The target was the CRISPR-associated protein Csx3.

Target sequence: MQNKIEIDLSNIFKTISCTNAKLSDLDQYIDMVLEQAGEGNEITLTGAAPIWLYLKIAHALHGKAKRLLYSAPGQGISDFEVFNHDPN

Starting nanobody, numbered sequentially along its chain: QVQLAETGGGLVQPGGARTLSCAASESITSFYSIGWYRQAPGKPRELVAEIDYDGGLTYGDSLKGRFTISRDNAANTVNLQMNNLAPEDTALYYCNALVLENDMYYAYWGQGTQVTVSS

A model of the two together, with the target as the first chain:
Amino acid sequence: MQNKIEIDLSNIFKTISCTNAKLSDLDQYIDMVLEQAGEGNEITLTGAAPIWLYLKIAHALHGKAKRLLYSAPGQGISDFEVFNHDPN
Amino acid sequence: QVQLAETGGGLVQPGGARTLSCAASESITSFYSIGWYRQAPGKPRELVAEIDYDGGLTYGDSLKGRFTISRDNAANTVNLQMNNLAPEDTALYYCNALVLENDMYYAYWGQGTQVTVSS
Repeated sequence: MQNKIEIDLSNIFKTISCTNAKLSDLDQYIDMVLEQAGEGNEITLTGAAPIWLYLKIAHALHGKAKRLLYSAPGQGISDFEVFNHDPN
Repeated sequence: QVQLAETGGGLVQPGGARTLSCAASESITSFYSIGWYRQAPGKPRELVAEIDYDGGLTYGDSLKGRFTISRDNAANTVNLQMNNLAPEDTALYYCNALVLENDMYYAYWGQGTQVTVSS
């Protein structure tokens, strides 16, 4: 059984960088996300964050998460799957 | 530049209640989100509660059921009702706003208001 974990990227960059997301802090964002995500879990990414941060974080999770989803609450879009290493 | 001012902190006995208020210098209906974070000494800052632009609510995992966030658009404030306070709720409470401008997200913080829960 895998855990279901939601990670809000706005909380990630707000706690590390204070004002706005910075490429110079990317390694810290990745470290924080990977620690929260663990291994082999279902991860949902959400939050008000720049596209480049989503792309970098999704890439970093590809070898760690079993399944990755994106959630955009308040935008009228259902959660959708970014990748699934367990297609059944 | 958004300015945020917190009020309502102070000393509270265990089991007590307190309401924090955050006044904003611009209309809070124009923010992407507004809410509360807290930081106890030696700990990272953590989300307490926030309201997004369409009214969606998010609460920190350890705070479920005891804290309620609300906004008053006429007063241009966001309020945090805290009930059944315990010593672990002792922290500096920060108002936070997130603003989307020109495809960039900017966070603004107040100076914080101290809540101390003591026996």

All structures and binding outcomes described here were computed, and none was measured in an assay.

## Candidate 1

Mutating the nanobody's leucine 98 to tyrosine and tyrosine 106 to arginine, both in CDR3, gave a design predicted to bind worse. Leu98 had grazed target residues including Phe13 and Lys14, and Tyr106 had grazed target Thr19 and Asn20. No reliable pose emerged to explain the loss, and the starting design remained the incumbent.

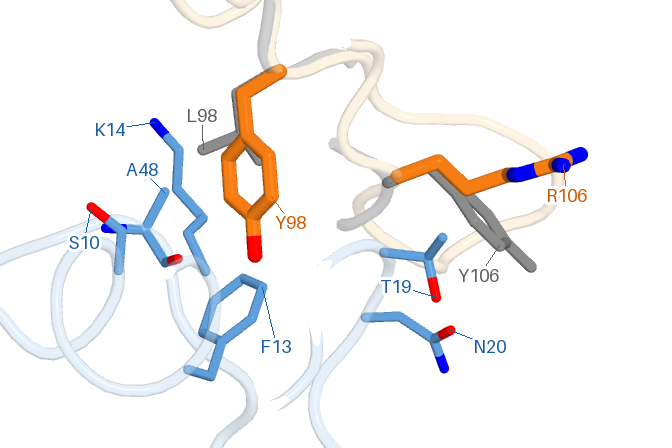
Leucine 98 to tyrosine and tyrosine 106 to arginine (old gray, new orange), overlaid on the earlier pose near target Lys14 and Asn20 (blue). Only one of the repeated predictions is pictured each time, with dashes for its possible hydrogen bonds; the text follows the consensus of the predictions, so the two can differ.

## Candidate 2

With leucine 57 to glutamate in CDR2 and methionine 104 to aspartate in CDR3, the nanobody was predicted to bind far more tightly. Met104 had only brushed target Asn20, whereas Asp104 hydrogen-bonded to it, a natural pairing of carboxylate and amide. Position 57 made no lasting contact either way, so Asp104 was the likelier cause, though it was not tested alone. Both mutations were carried forward.

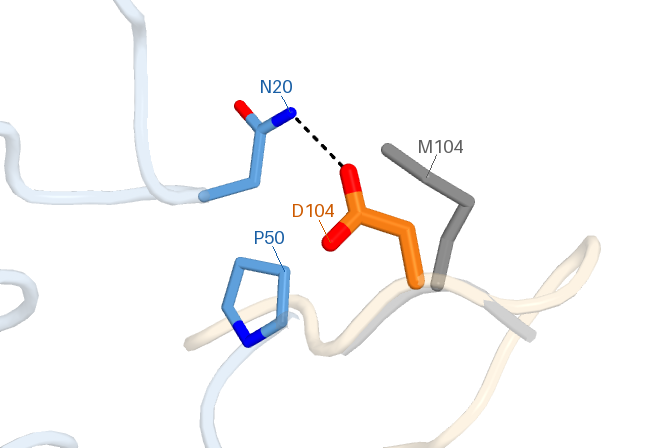
Methionine 104 to aspartate, with target Asn20 and Pro50.

## Candidate 3

Tyrosine 53 to phenylalanine in CDR2, with tyrosines 105 and 106 to asparagine, made predicted binding much weaker. In the incumbent, Tyr53 skimmed target Gly74, Tyr105 lay against target Ala48 and Ala49, and Tyr106 against target Asn20. The new pose was uncertain, but small polar amides probably could not replace the CDR3 rings.

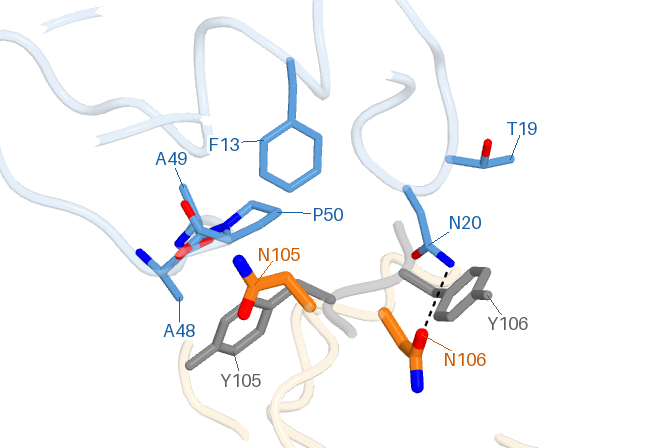
Tyrosines 105 and 106 to asparagine, with target Asn20, Ala48 and Ala49.

## Candidate 4

This candidate combined glutamate 50 to glutamine, tyrosine 105 to methionine and alanine 107 to valine, and was predicted to bind far worse. Glu50 in CDR2 had formed a salt bridge with target Lys14, which neutral glutamine cannot do. Ala107 had rested against that lysine and shared a backbone hydrogen bond with target Thr19. With Tyr105 also gone and no dependable pose, the causes could not be separated.

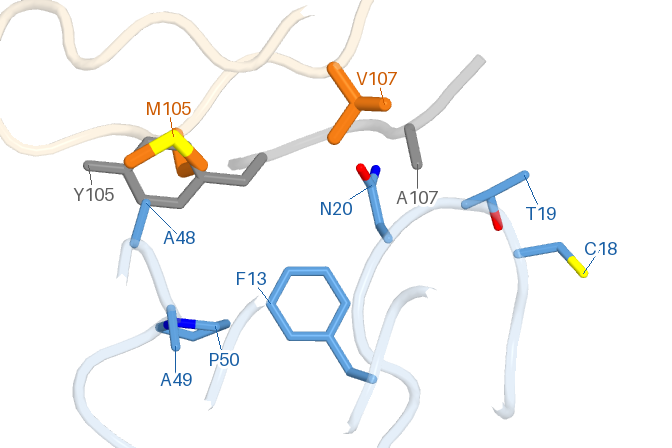
Tyrosine 105 to methionine and alanine 107 to valine, with target Thr19 and Ala48.

## Candidate 5

Predicted binding was much worse after tyrosine 105 to aspartate and alanine 107 to glycine. The complex was poorly defined, but a charge would plausibly suit target Ala48 and Ala49 badly, and glycine lacked the methyl group that had met the target around Lys14.

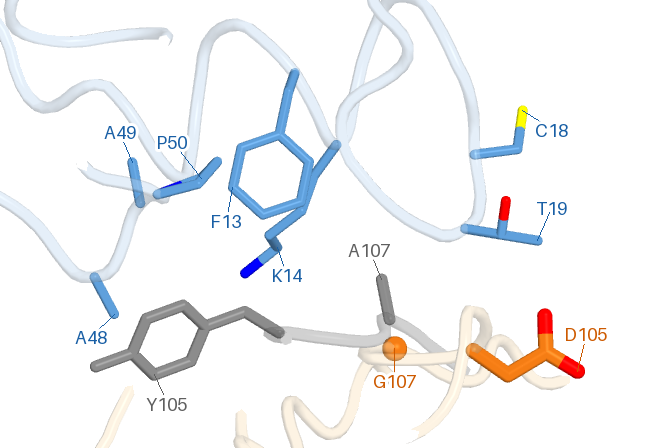
Tyrosine 105 to aspartate and alanine 107 to glycine, overlaid on the earlier pose near target Lys14 and Ala48.

## Candidate 6

Leucine 98 to tyrosine, tyrosine 106 to alanine and alanine 107 to asparagine gave a nanobody expected to bind far more weakly. Leu98 and Ala107 had both pressed against target Lys14. Larger replacements may have crowded it, although no trustworthy pose confirmed this.

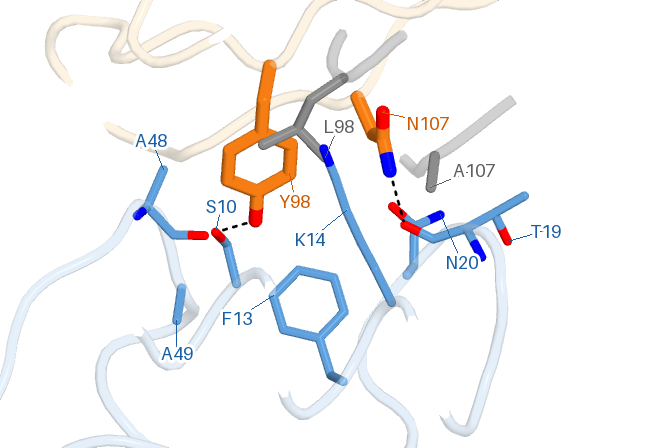
Leucine 98 to tyrosine and alanine 107 to asparagine, with target Lys14 and Thr19.

## Candidate 7

Carrying aspartate 104 to tyrosine, tyrosine 105 to alanine and tyrosine 106 to isoleucine, this candidate was predicted to bind much worse. It could not be placed reliably, perhaps because the side chains holding target Asn20, Ala48 and Ala49 all changed at once.

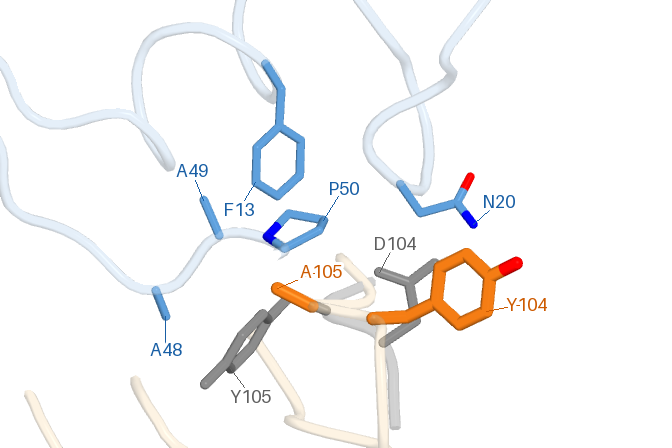
Aspartate 104 to tyrosine and tyrosine 105 to alanine, with target Asn20 and Ala48.

## Candidate 8

Tyrosine 53 to threonine with asparagine 96 to tyrosine also gave far weaker predicted binding. Tyr53 had been peripheral, but Asn96 in CDR3 had both hydrogen-bonded to target Lys14 and packed against it. The pose was unresolved, and a bulky ring may not have fitted there.

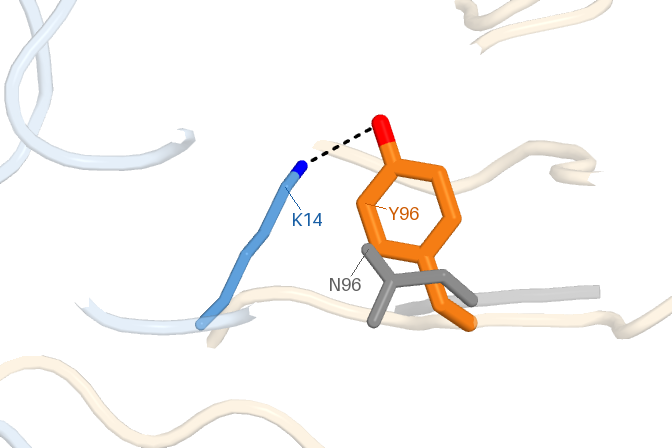
Asparagine 96 to tyrosine, with target Lys14.

## Candidate 9

After tyrosine 32 to isoleucine in CDR1, leucine 98 to phenylalanine and tyrosine 105 to arginine, the nanobody was predicted to bind far worse. Both tyrosines had covered target Ala48, while Leu98 adjoined target Lys14. Disturbed packing was a plausible cause, but no clear binding mode emerged.

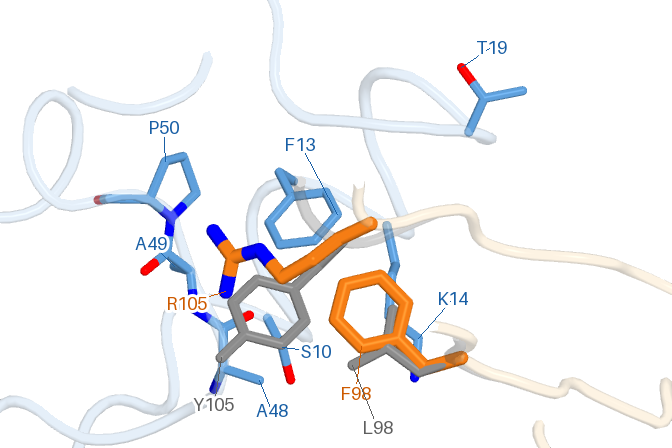
Leucine 98 to phenylalanine and tyrosine 105 to arginine, overlaid on the earlier pose near target Lys14 and Ala48.

## Candidate 10

Tyrosine 32 to asparagine, aspartate 52 to lysine and tyrosine 53 to phenylalanine gave a design predicted to bind more tightly. Asp52 in CDR2 had lacked a stable partner, whereas the positive Lys52 formed a salt bridge with target Asp8. Framework Tyr37 also gained packing against target Thr15. Asn32 only brushed target Ala48, and Phe53 lost the faint contact with target Gly74. The charge reversal may have helped, but it was not isolated. All three mutations entered the incumbent.

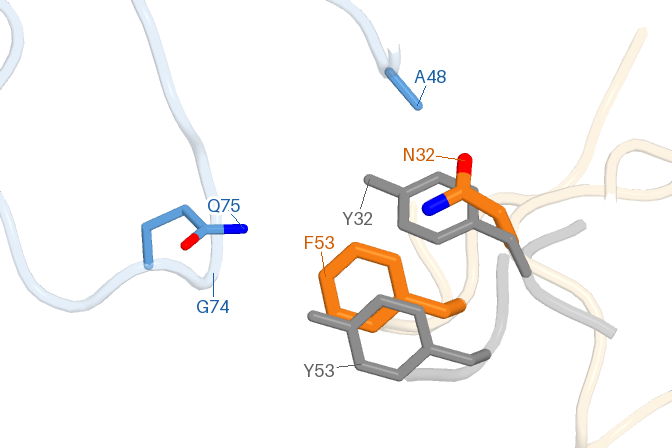
Tyrosine 32 to asparagine and tyrosine 53 to phenylalanine, with target Ala48 and Gly74.

## Candidate 11

Against the new incumbent, aspartate 104 to serine, tyrosine 105 to threonine and tyrosine 106 to phenylalanine made predicted binding much worse. No convincing pose was found. The shorter residues at 104 and 105 may have fallen short of target Asn20, Ala48 and Ala49.

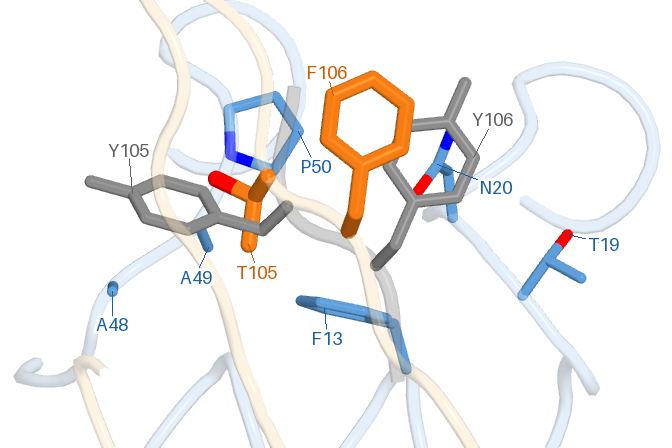
Tyrosine 105 to threonine and tyrosine 106 to phenylalanine, with target Asn20 and Ala48.

## Candidate 12

With aspartate 54 to glutamate, tyrosine 105 to serine and tyrosine 106 to leucine, the design was expected to bind far more weakly. Glu54 in CDR2 made firmer contact with target Gly74, and Leu106 still met target Asn20. Ser105 traded packing on the target's two alanines for contact with its Phe13 and a hydrogen bond to its Ala48 backbone. That apparently did not compensate, as binder Tyr37 also lost its bond to target Lys14 and packing on Thr15, and binder Leu98 no longer packed against target Phe13.

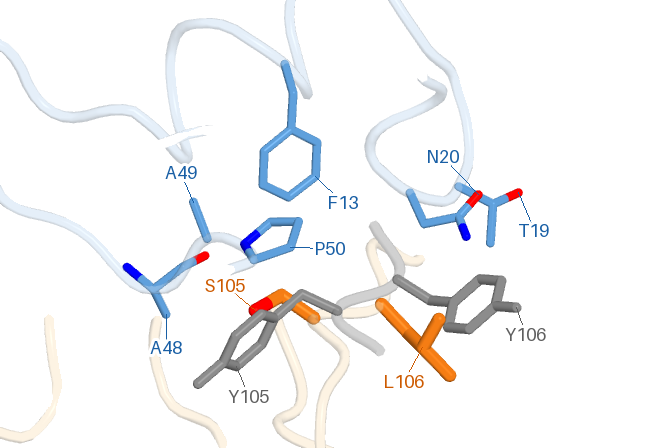
Tyrosine 105 to serine and tyrosine 106 to leucine, with target Phe13, Asn20 and Ala48.

## Candidate 13

Lysine 52 to tyrosine and aspartate 104 to glutamate produced a candidate predicted to bind worse. The salt bridge to target Asp8 became a hydrogen bond, while Glu104 kept the bond to target Asn20 and added packing. Both partners stayed engaged, so the contacts did not clearly explain the decline.

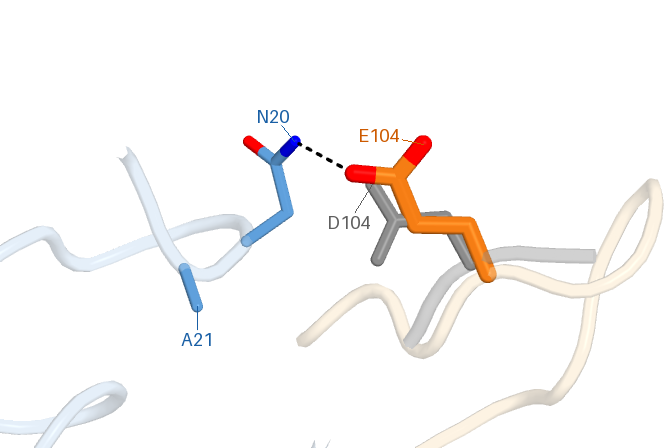
Aspartate 104 to glutamate, with target Asn20 and Ala21.

## Candidate 14

Leucine 98 to methionine, aspartate 104 to glycine and tyrosine 106 to arginine led to much weaker computed binding. The incumbent's Leu98 lay against target Phe13 and Lys14, and the other two residues held target Asn20. Losing the carboxylate probably contributed, though the pose was too uncertain to tell.

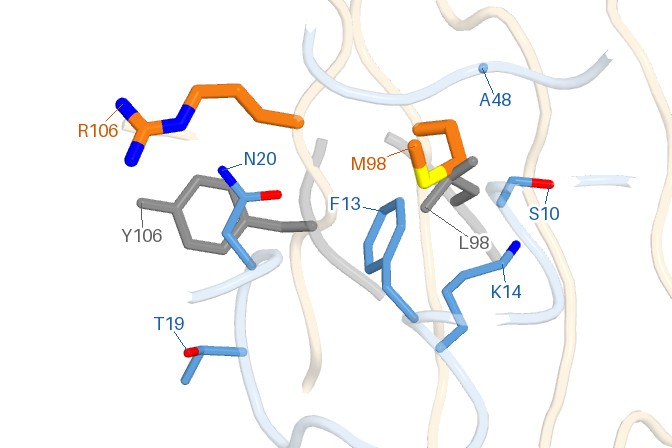
Leucine 98 to methionine and tyrosine 106 to arginine, with target Phe13, Lys14 and Asn20.

## Candidate 15

The candidate with glutamate 50 to aspartate and leucine 98 to isoleucine was predicted to bind far worse. Ile98 retained the packing on target Phe13 and Lys14, but Asp50 lost the salt bridge and merely grazed target Asn11 and Lys14. Aspartate is one methylene shorter, which suggested that reach mattered as well as charge.

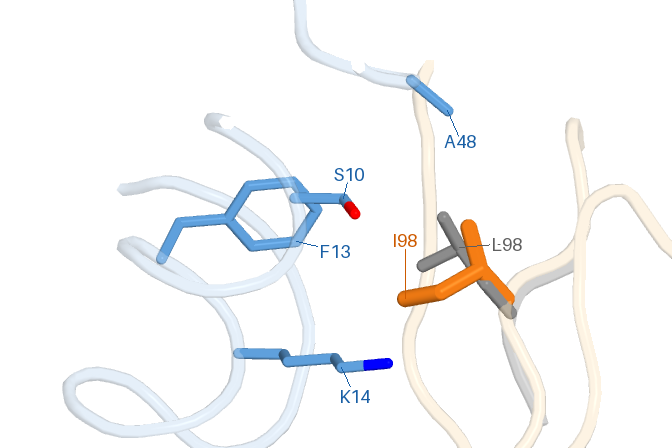
Leucine 98 to isoleucine, with target Phe13 and Lys14.

## Candidate 16

Together, lysine 52 to tyrosine, aspartate 103 to tyrosine and tyrosine 106 to isoleucine made predicted binding far weaker. Tyr52 leaned on target Pro73 instead of pairing with Asp8, position 103 remained uninvolved, and Ile106 still met target Asn20. These contacts left the size of the loss unexplained.

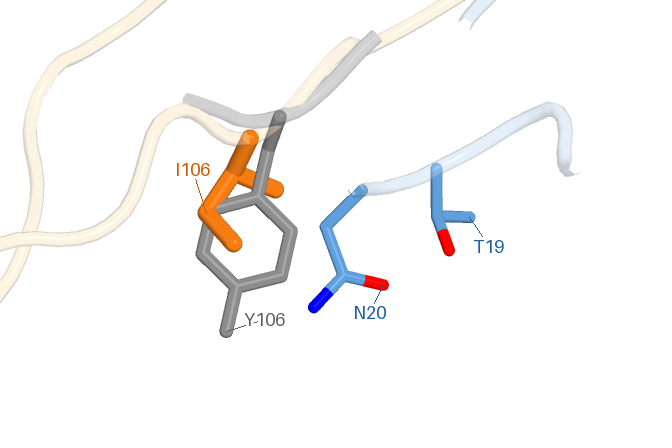
Tyrosine 106 to isoleucine, with target Thr19 and Asn20.

## Candidate 17

With serine 33 to tryptophan, glutamate 50 to threonine and phenylalanine 53 to leucine, the nanobody was predicted to bind much worse. Its placement was unreliable. Threonine could not keep the salt bridge to target Lys14, and tryptophan may have crowded that lysine, which Ser33 in CDR1 had lightly touched.

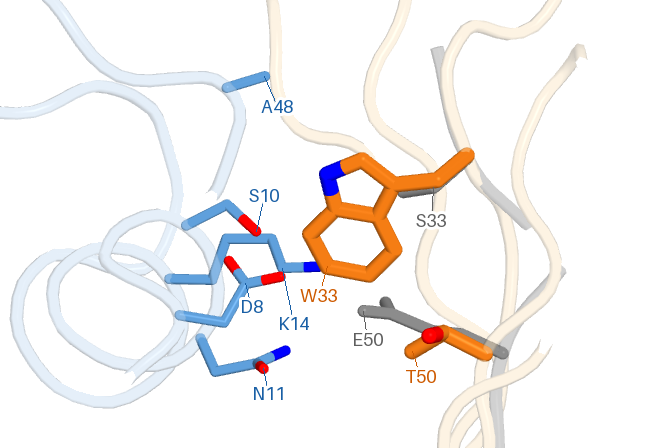
Serine 33 to tryptophan and glutamate 50 to threonine, overlaid on the earlier pose near target Asp8 and Lys14.

## Candidate 18

Aspartate 104 to glutamate, tyrosine 105 to phenylalanine and alanine 107 to methionine gave a design predicted to bind more weakly. All three positions kept their contacts, and Met107 spread onto target Phe13, Ser17, Cys18 and Asn20. Binder Ser33 gained a hydrogen bond to target Lys14, but Tyr37 lost its own, along with its packing on target Thr15. The added bulk may have shifted the interface.

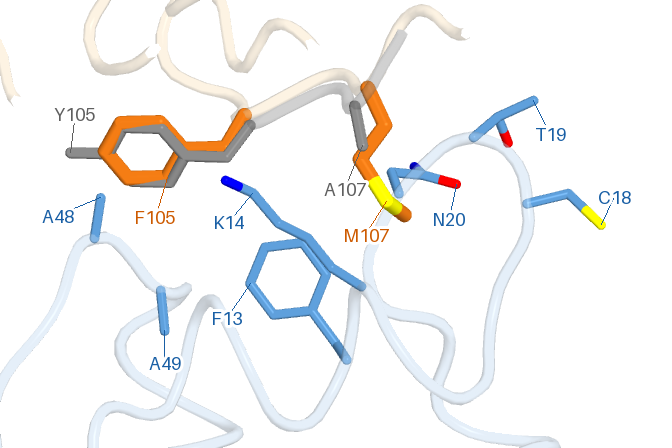
Tyrosine 105 to phenylalanine and alanine 107 to methionine, with target Lys14, Thr19 and Ala48.

## Candidate 19

After lysine 52 to histidine and phenylalanine 53 to histidine, predicted binding was about the same. Neither histidine held a stable contact, which suggested that the salt bridge to target Asp8 was dispensable. The incumbent was retained.

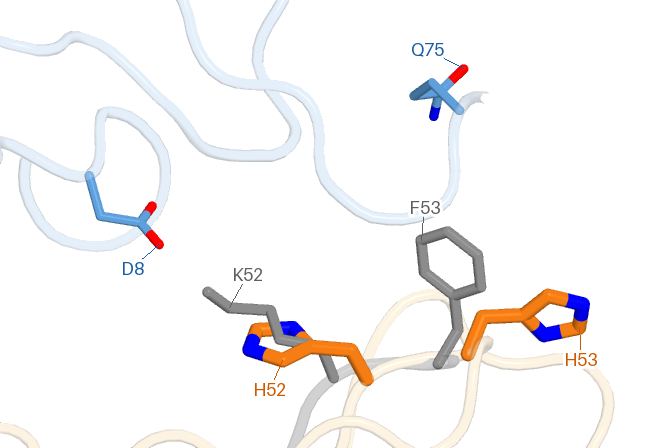
Lysine 52 and phenylalanine 53 to histidine, with target Asp8 and Gln75.

## Final design and lessons

Candidate 10 was the best overall, and was predicted to bind far more tightly than the start, with moderate confidence in its interface. It carried tyrosine 32 to asparagine, aspartate 52 to lysine, tyrosine 53 to phenylalanine, leucine 57 to glutamate and methionine 104 to aspartate.

Final sequence: QVQLAETGGGLVQPGGARTLSCAASESITSFNSIGWYRQAPGKPRELVAEIKFDGGETYGDSLKGRFTISRDNAANTVNLQMNNLAPEDTALYYCNALVLENDDYYAYWGQGTQVTVSS

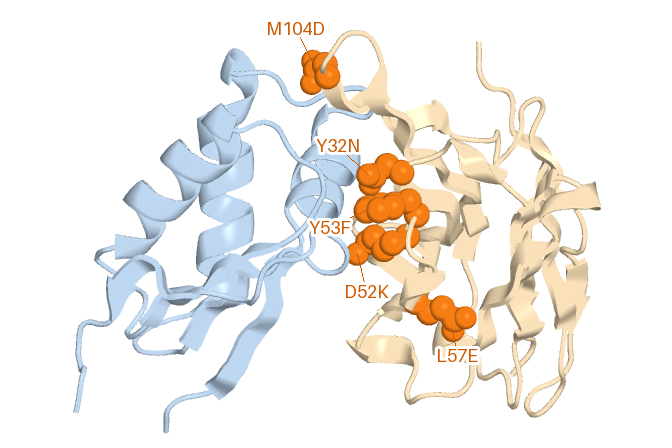
The final complex, with the target pale blue, the binder pale orange and mutated side chains as orange spheres.

Because mutations always came in groups, preferences at single positions remained inferences. The predictions favored enclosing target Lys14 with a long acidic side chain at binder position 50, hydrogen bonds from Tyr37 and Asn96, and packing from Leu98, a small Ala107 and framework Trp109. The last two also bonded to the target's backbone at Thr19 and Cys18, respectively. In CDR3, the predictions favored Asp104 and Tyr106 against target Asn20, and an aromatic ring at 105 over target Ala48 and Ala49. Binder positions 32, 52 and 53 appeared more tolerant, although both candidates with Tyr52 fared worse. The changes to avoid appeared to be shortening or neutralizing Glu50, adding bulk around target Lys14, and removing the ring at binder position 105.